Edits to a minibinder against the acetyltransferase RimI

A phenylalanine on one of the target's helices offers its ring to two helices of the binder at once. The target is RimI, an archaeal ribosomal-protein-alanine acetyltransferase, and the binder is a helical miniprotein of 91 residues.

Target sequence: MEIRIMRSEDEPKAYSLISESLDEYFAPQVITFFRMQWPAGQIVACDLFGNILCYLAGTKLPNGRVSIHLFATSAGNRGKGIGTMVLNRFKQAALMEGFTSIQLEVKEHNTRAMEFYKRNGFVPVEFLESFYNDGSSGVRMVCDLNDRRSFSAQT

Starting design: GVLELLEELLNALDDVDEGFEIYEEIAELFDEGLVDVEVEGEEIFDLLTEIADRAPDRRAQRSLEEYADFTDAQEVSDVVQYVFFFVILQN

Backbone model:
């Protein structure tokens, strides 16, 4: 298994992964769009056969932050720490480019995702009423990359 | 310039390929430093608001509210990126 920056040949399998794993529609062009905006912020875990096990799509925000826009691990590969390894690689990419925090939004009922992010140094900072296309609310979470707690994902 | 391209984008919201081509032209103007946000920022904001109102959710509108101070061309470019994403690519 390899954790690395996404390549153009990874785009079809990454799109299949997010389409199968996330409950929102995305146009096929979305992967190319993210790679054009920030190539180094697109992190994948792949096996020896080139299958994409996990994809994190990072984007840049104003004010020295980055965002996790999409993040999915394939159903057969969850619970093996792959998501944490990909997230740690993304934190390194953000730090190397001088970013100070990571922001994301999750649906309010996605308890599993919120617990995952809390273990990885994220804290809830804002409730976002009627934030998603389906009318559901969201929670904004932030990880401060300059805080020693962001590197101690077990607590 | 950028205002004409944003008006074109507003009229291309149902065509992902056309919308993406227009967005790339807008992004290029920002990358080349050809957008004067001190002069054009209010009109850019007005057009982005019209585009964001076409989104079925609040993420595009919220990006505009959070970054409504158009004093930095990179911030304006990032807002255009998010409005385009939520209106065109996620719809």
């Amino acid at each position: 298994m390899e954790i690395r920056i996404m390549r153009s040949e990874d785009e079809p399998k990454a799109y299949s992964l997010i389409s199968e794993s996330l409950d929102e529609y995305f146009a096929p062009q979305v992967i190319t769009f993210f790679r054009m905006q920030w190539p180094a912020g697109q992190i994948v875990a792949c096996d020896l056969f080139g299958n994409i096990l996990c994809y994190l799509a990072g984007t840049k925000l104003p004010n020295g932050r980055v965002s996790i826009h999409l993040f999915a691990t394939s159903a057969g590969n969850r619970g093996k720490g792959i998501g944490t390894m990909v997230l740690n690689r993304f934190k390194q990419a953000a730090l190397m480019e001088g970013f100070t925090s990571i922001q994301l939004e999750v649906k309010e009922h996605n308890t599993r995702a919120m617990e995952f992010y809390k273990r990885n140094g994220f804290v809830p900072v804002e409730f976002l009423e009627s934030f998603y296309n389906d009318g559901s609310s969201g929670v904004r979470m932030v990880c401060d990359l300059n805080d020693r707690r962001s590197f101690s994902a077990q607590t | 310039g950028v205002l004409e391209l944003l008006e074109e984008l507003l009229n291309a919201l149902d065509d992902v390929d056309e919308g993406f081509e227009i967005y790339e032209e807008i992004a290029e103007l920002f990358d080349e430093g050809l957008v004067d946000v001190e002069v054009e920022g209010e009109e850019i904001f007005d057009l982005l608001t019209e585009i964001a109102d076409r989104a079925p959710d609040r993420r595009a509108q919220r990006s505009l509210e959070e970054y409504a101070d158009f004093t930095d061309a990179q911030e304006v470019s990032d807002v255009v990126q998010y409005v385009f994403f939520f209106v065109i690519l996620q719809n």

That phenylalanine, target F33, meets binder helices 2 and 5. Helix 5 also reaches the target strands bearing L61, P62 and H69, while helix 4 forms salt bridges with target E24, E126 and R140. All structures and outcomes here are computed, with a score of the predicted interface standing in for an assay.

1. The starting design, the running best at the outset, receives L10I and D78E and scores about the same. Binder position 10 has no steady hold on the target with either side chain. The longer acid at 78 rests on target P62 just as aspartate does, although binder E75 loses its contact there. Neither edit is kept.

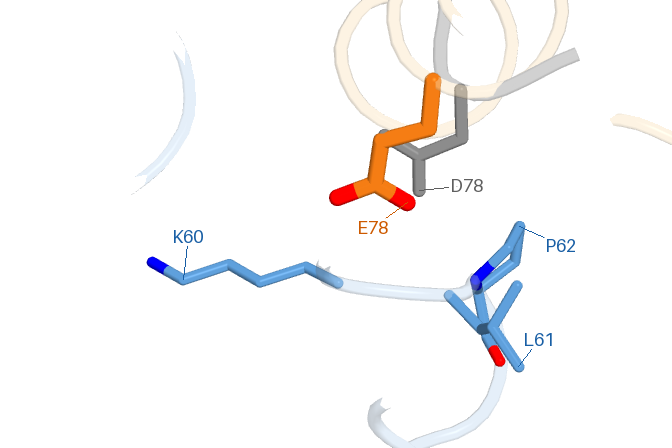
Binder edit D78E, with the old side chain in gray, the new one in orange and target K60, L61 and P62 in blue. These views use one predicted model apiece and draw its polar contacts as dashes; a bond that most other predictions lack is treated as absent in the text.

2. With D78Y and Q90N, the design comes out ahead in the prediction. Where aspartate touches only target P62, tyrosine lies along K60, L61 and P62, a stretch whose aliphatic carbons plausibly suit a ring. The shorter amide at 90 stays on target F26 and moves its hydrogen bond from target E24 to the Y25 backbone. Either edit may be responsible, and both enter the running best.

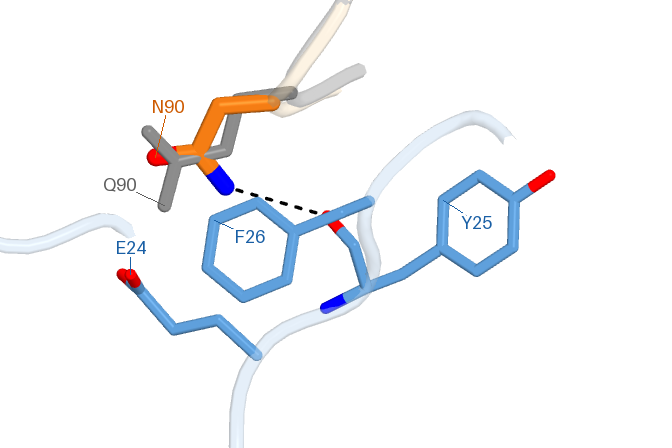
Binder edit Q90N beside target E24, Y25 and F26.

3. R59A and F85R are strongly disfavored by the calculation. Alanine keeps contact with target F131 but gives up Y132 and the salt bridge to target E24. Arginine at 85 gains a hydrogen bond to target H69 and retains F33 and F34, yet loses F26 and V30. A broken ion pair and a charge among nonpolar groups are both likely costs, and the edits are dropped.

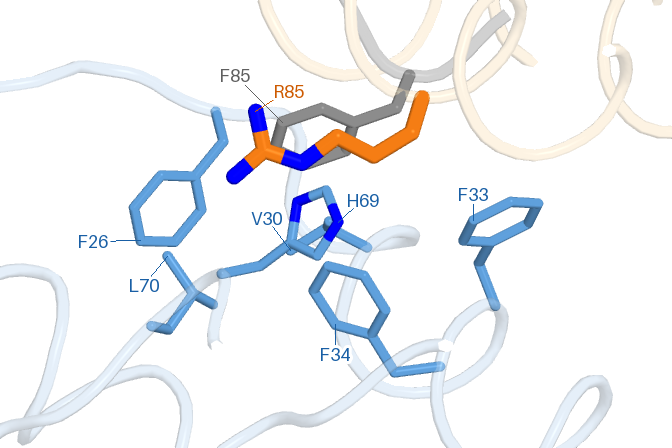
Binder edit F85R among target F26, V30, F33, F34, H69 and L70.

4. The variant carrying D57L and Y67F is inferior by the score. Leucine still touches target N133 but loses aspartate's hydrogen bond to that backbone, along with the Y132 contact. Phenylalanine covers target L61 and P62 as tyrosine does. Binder Y82 also loses its bond to target T59, so missing polar contacts may explain the result. The running best stands.

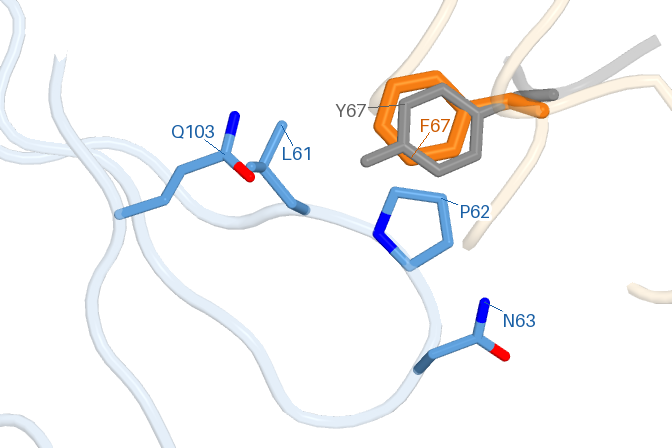
Binder edit Y67F with target L61, P62, N63 and Q103.

5. Y23R and P56E give a design predicted to bind far more weakly. In the running best, binder Y23 lies against target F33 and M36 and hydrogen-bonds to Q37, while binder P56 touches target N133. The variant cannot be placed reliably, so its contacts are unknown. Losing a ring that serves both nonpolar and polar neighbors is one possible cause. Both edits are discarded.

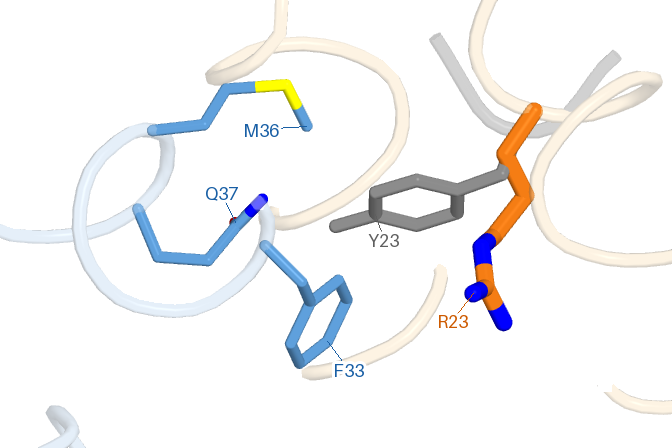
Binder edit Y23R, laid onto the earlier design's pose, near target F33, M36 and Q37.

6. Y82N paired with F85P comes out behind in the prediction. Asparagine keeps target T59 and L61, exchanging contact with H69 for a bond to the K60 backbone. Proline reaches target F33 and F34 but not F26, V30 or H69, and binder L89 loses its backbone bond to target A27. Lacking an amide hydrogen, proline may distort helix 5, though this round cannot separate the edits. The pair is set aside.

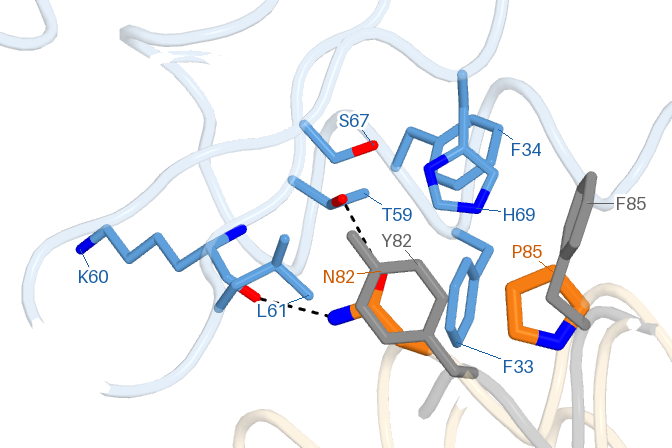
Binder edits Y82N and F85P with target F33, F34, T59, K60, L61, S67 and H69.

7. F20N, made alone, leaves the prediction essentially level. The phenylalanine touches target F33, whereas asparagine only grazes Q29, and binder Y23 and E24 both slip off target M36. These contacts appear to add little in this design. The running best retains F20.

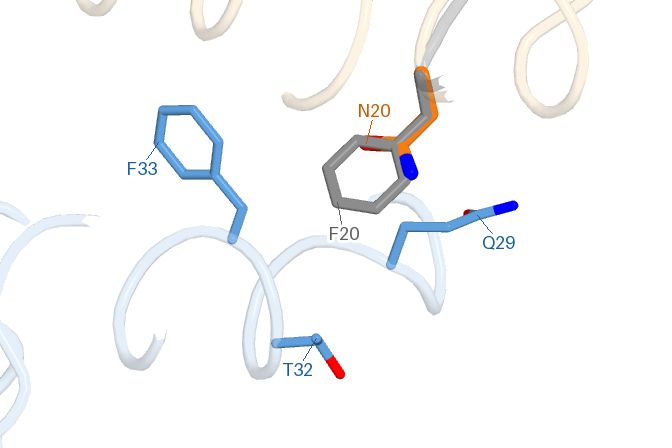
Binder edit F20N beside target Q29, T32 and F33.

8. With Q81V and F84N, the design is expected to be a much weaker binder. Valine preserves the contact with target Q37 and adds F33, but asparagine at 84 scarcely reaches the F33 ring that its predecessor lies against. Lost aromatic packing may be the cause, as may two residues of low helix propensity in helix 5. Neither is retained.

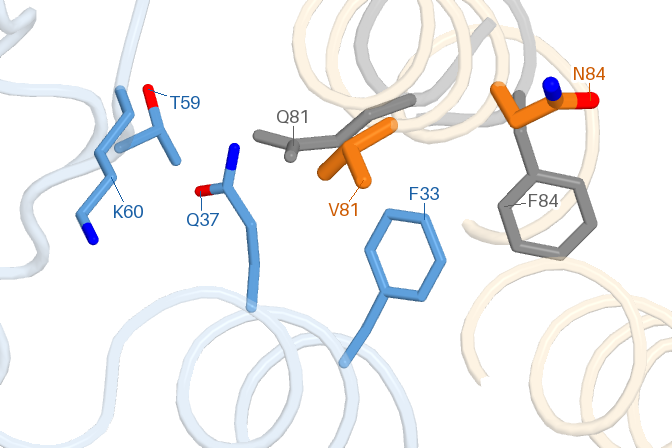
Binder edits Q81V and F84N with target F33, Q37, T59 and K60.

9. Q81M and L89H together are disfavored by the calculation. Methionine extends from target Q37 to F33 and T59. Histidine turns toward target F26 and bonds to target E24, abandoning leucine's packing on V30 and F33 and its backbone bond with A27. Binder N90 also lets go of target Y25 and F26. Disturbing the end of helix 5 seems to outweigh any gain, and the running best is unchanged.

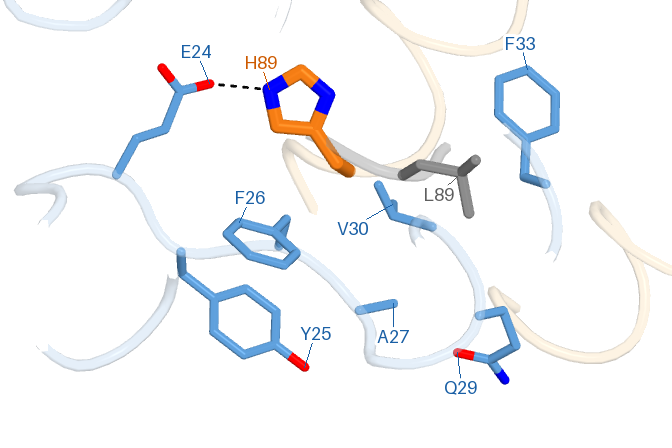
Binder edit L89H among target E24, Y25, F26, A27, Q29, V30 and F33.

10. The single binder edit E24K is superior by the score. Lysine rests on target M36 as glutamate does, while neighboring binder F20 gains contact with target T32 and M36. That closer fit may help, as may relief of repulsion within a very acidic binder, but no new salt bridge to the target appears. K24 joins the running best.

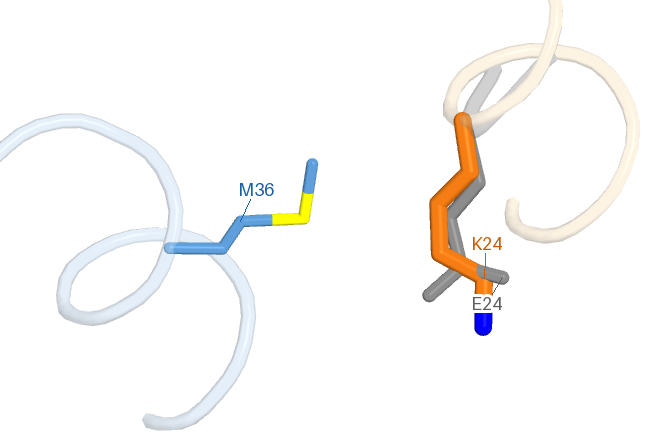
Binder edit E24K next to target M36.

11. F20Q with Y82F is predicted to bind more weakly. Binder F20 now spans target Q29, T32, F33 and M36, of which glutamine keeps only Q29. Phenylalanine at 82 stays on target L61 and H69 but has no hydroxyl for T59. The ring at 20 may matter more than it does in round 7, although either loss could contribute. Both edits are left behind.

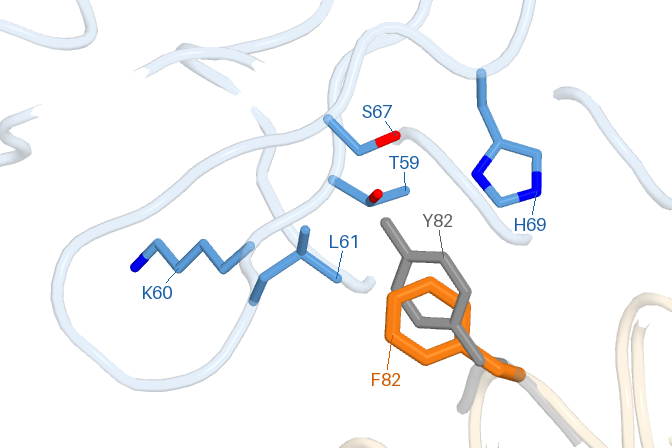
Binder edit Y82F with target T59, K60, L61, S67 and H69.

12. P56G and Y82N come out ahead in the prediction. Glycine all but loses proline's contact with target N133, and binder D57 now hydrogen-bonds to that residue, perhaps helped by a freer loop. Asparagine replaces tyrosine's packing and its bond to target T59 with a bond to H69, while binder N90 gains one to target E24. Both edits are carried forward. Since Y82N is acceptable here, F85P looks the likelier liability in round 6.

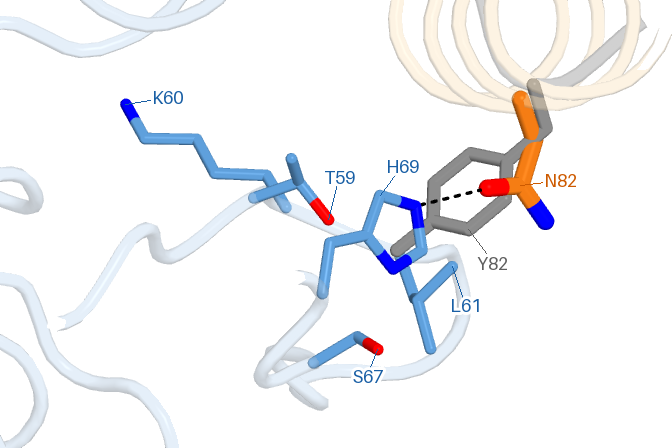
Binder edit Y82N with target T59, K60, L61, S67 and H69.

13. N82Y and F86R make no appreciable difference to the score. The restored tyrosine leans on target H69 in place of asparagine's hydrogen bond. At 86, a glancing contact with target H69 gives way to equally faint ones with target E24 and N133. Position 82 apparently accepts either residue, and the running best keeps N82 and F86.

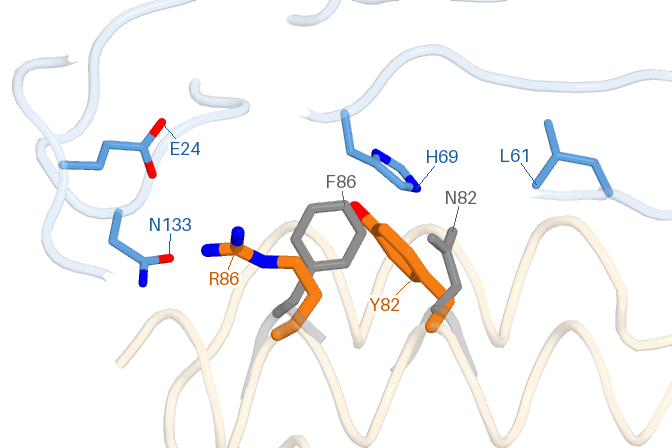
Binder edits N82Y and F86R near target E24, L61, H69 and N133.

14. The variant with V16Q and R58I roughly ties with the running best. Where valine only brushes the target, glutamine bonds to Y25 and rests on A27. Isoleucine at 58 loses a backbone hydrogen bond to target N133 and merely skims S130 and F131. Gains and losses may cancel, and neither edit is adopted.

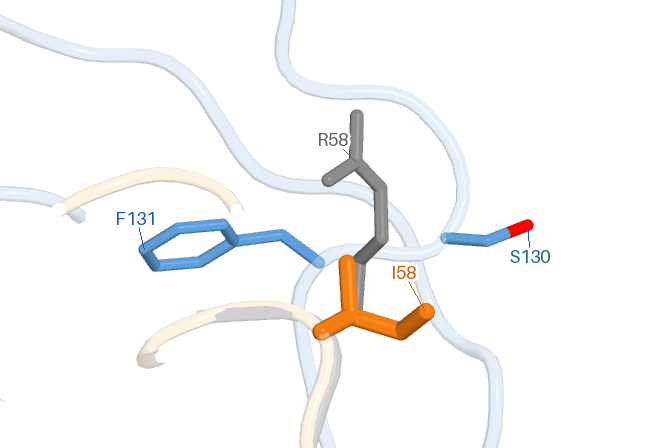
Binder edit R58I beside target S130 and F131.

15. F70V and I88F are favored by the calculation. Valine settles against target P62, whereas the larger phenylalanine makes no lasting contact. Position 88 hardly reaches target A27 before or after, so its contacts explain nothing of the gain. Added nonpolar cover for the proline is a reasonable inference, but the edits are untested apart, and both pass into the running best.

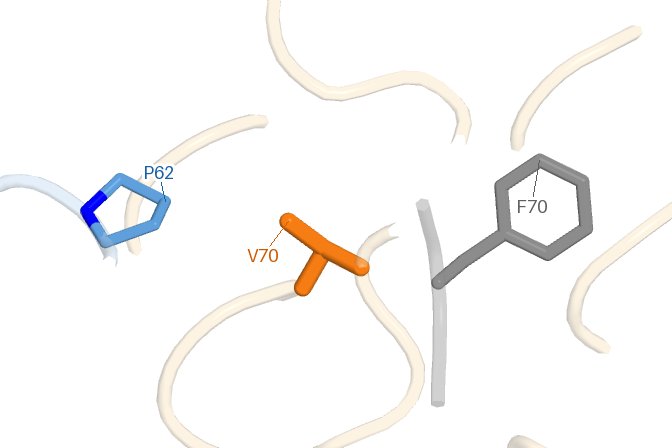
Binder edit F70V next to target P62.

16. Y78F and Q81K yield a design that is inferior by the score. Lysine adds contact with target F33 and a hydrogen bond to Q37, but binder Y23 loses its packing on Q37. Without its hydroxyl, the ring at 78 no longer touches target K60, and binder Y67 and V70 come away from target P62. Loosening around that proline may be the cost. Neither edit is kept.

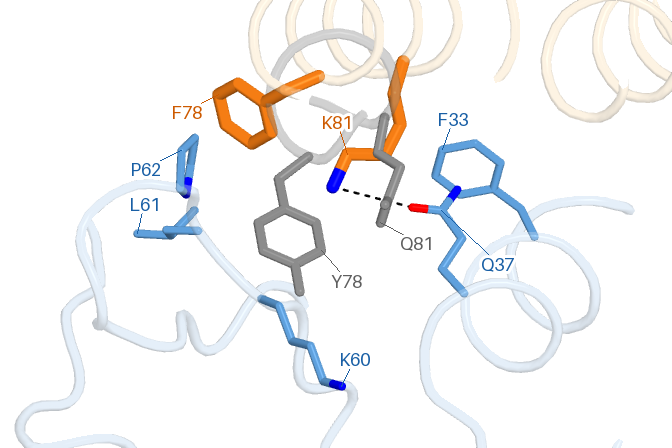
Binder edits Y78F and Q81K with target F33, Q37, K60, L61 and P62.

The overall best is the design from round 15, which carries E24K, P56G, F70V, D78Y, Y82N, I88F and Q90N. It is far superior to the start by the score, and its interface is predicted with confidence.

Final design: GVLELLEELLNALDDVDEGFEIYKEIAELFDEGLVDVEVEGEEIFDLLTEIADRAGDRRAQRSLEEYADVTDAQEVSYVVQNVFFFVFLNN

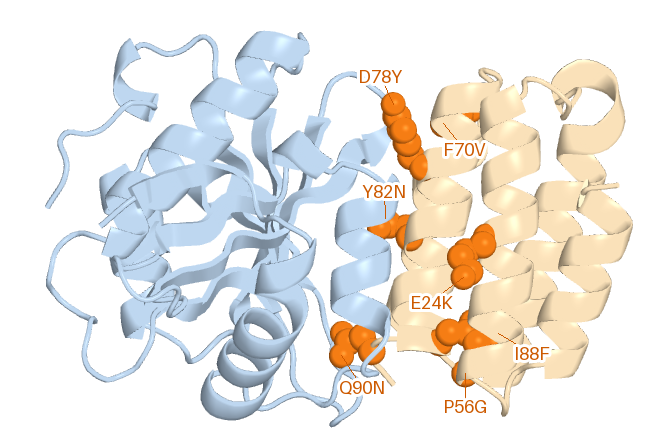
The whole final complex, with the target in pale blue, the binder in pale orange and side chains that differ from the start as orange spheres.

The predictions favor a binder that surrounds target F33 and its neighbors with aromatic rings at binder positions 20, 23, 84 and 85 and a leucine at 89, whose backbone pairs with target A27. A second patch, around target P62, suits binder Y67, V70 and Y78. Polar side chains complete the fit: binder R59, R62 and E66 pair with target E24, E126 and R140, respectively, and binder N90 bonds to target E24 and Y25. Lysine is preferred to glutamate at binder position 24, and either asparagine or tyrosine at 82 can meet target H69.

The calculation disfavors variants that put charged, small polar or helix-breaking residues in place of the rings at 23, 84 and 85, displace L89, or remove the polar contacts at 57 and 59. Each of these cautions rests on paired edits, so the share of any single position remains an inference.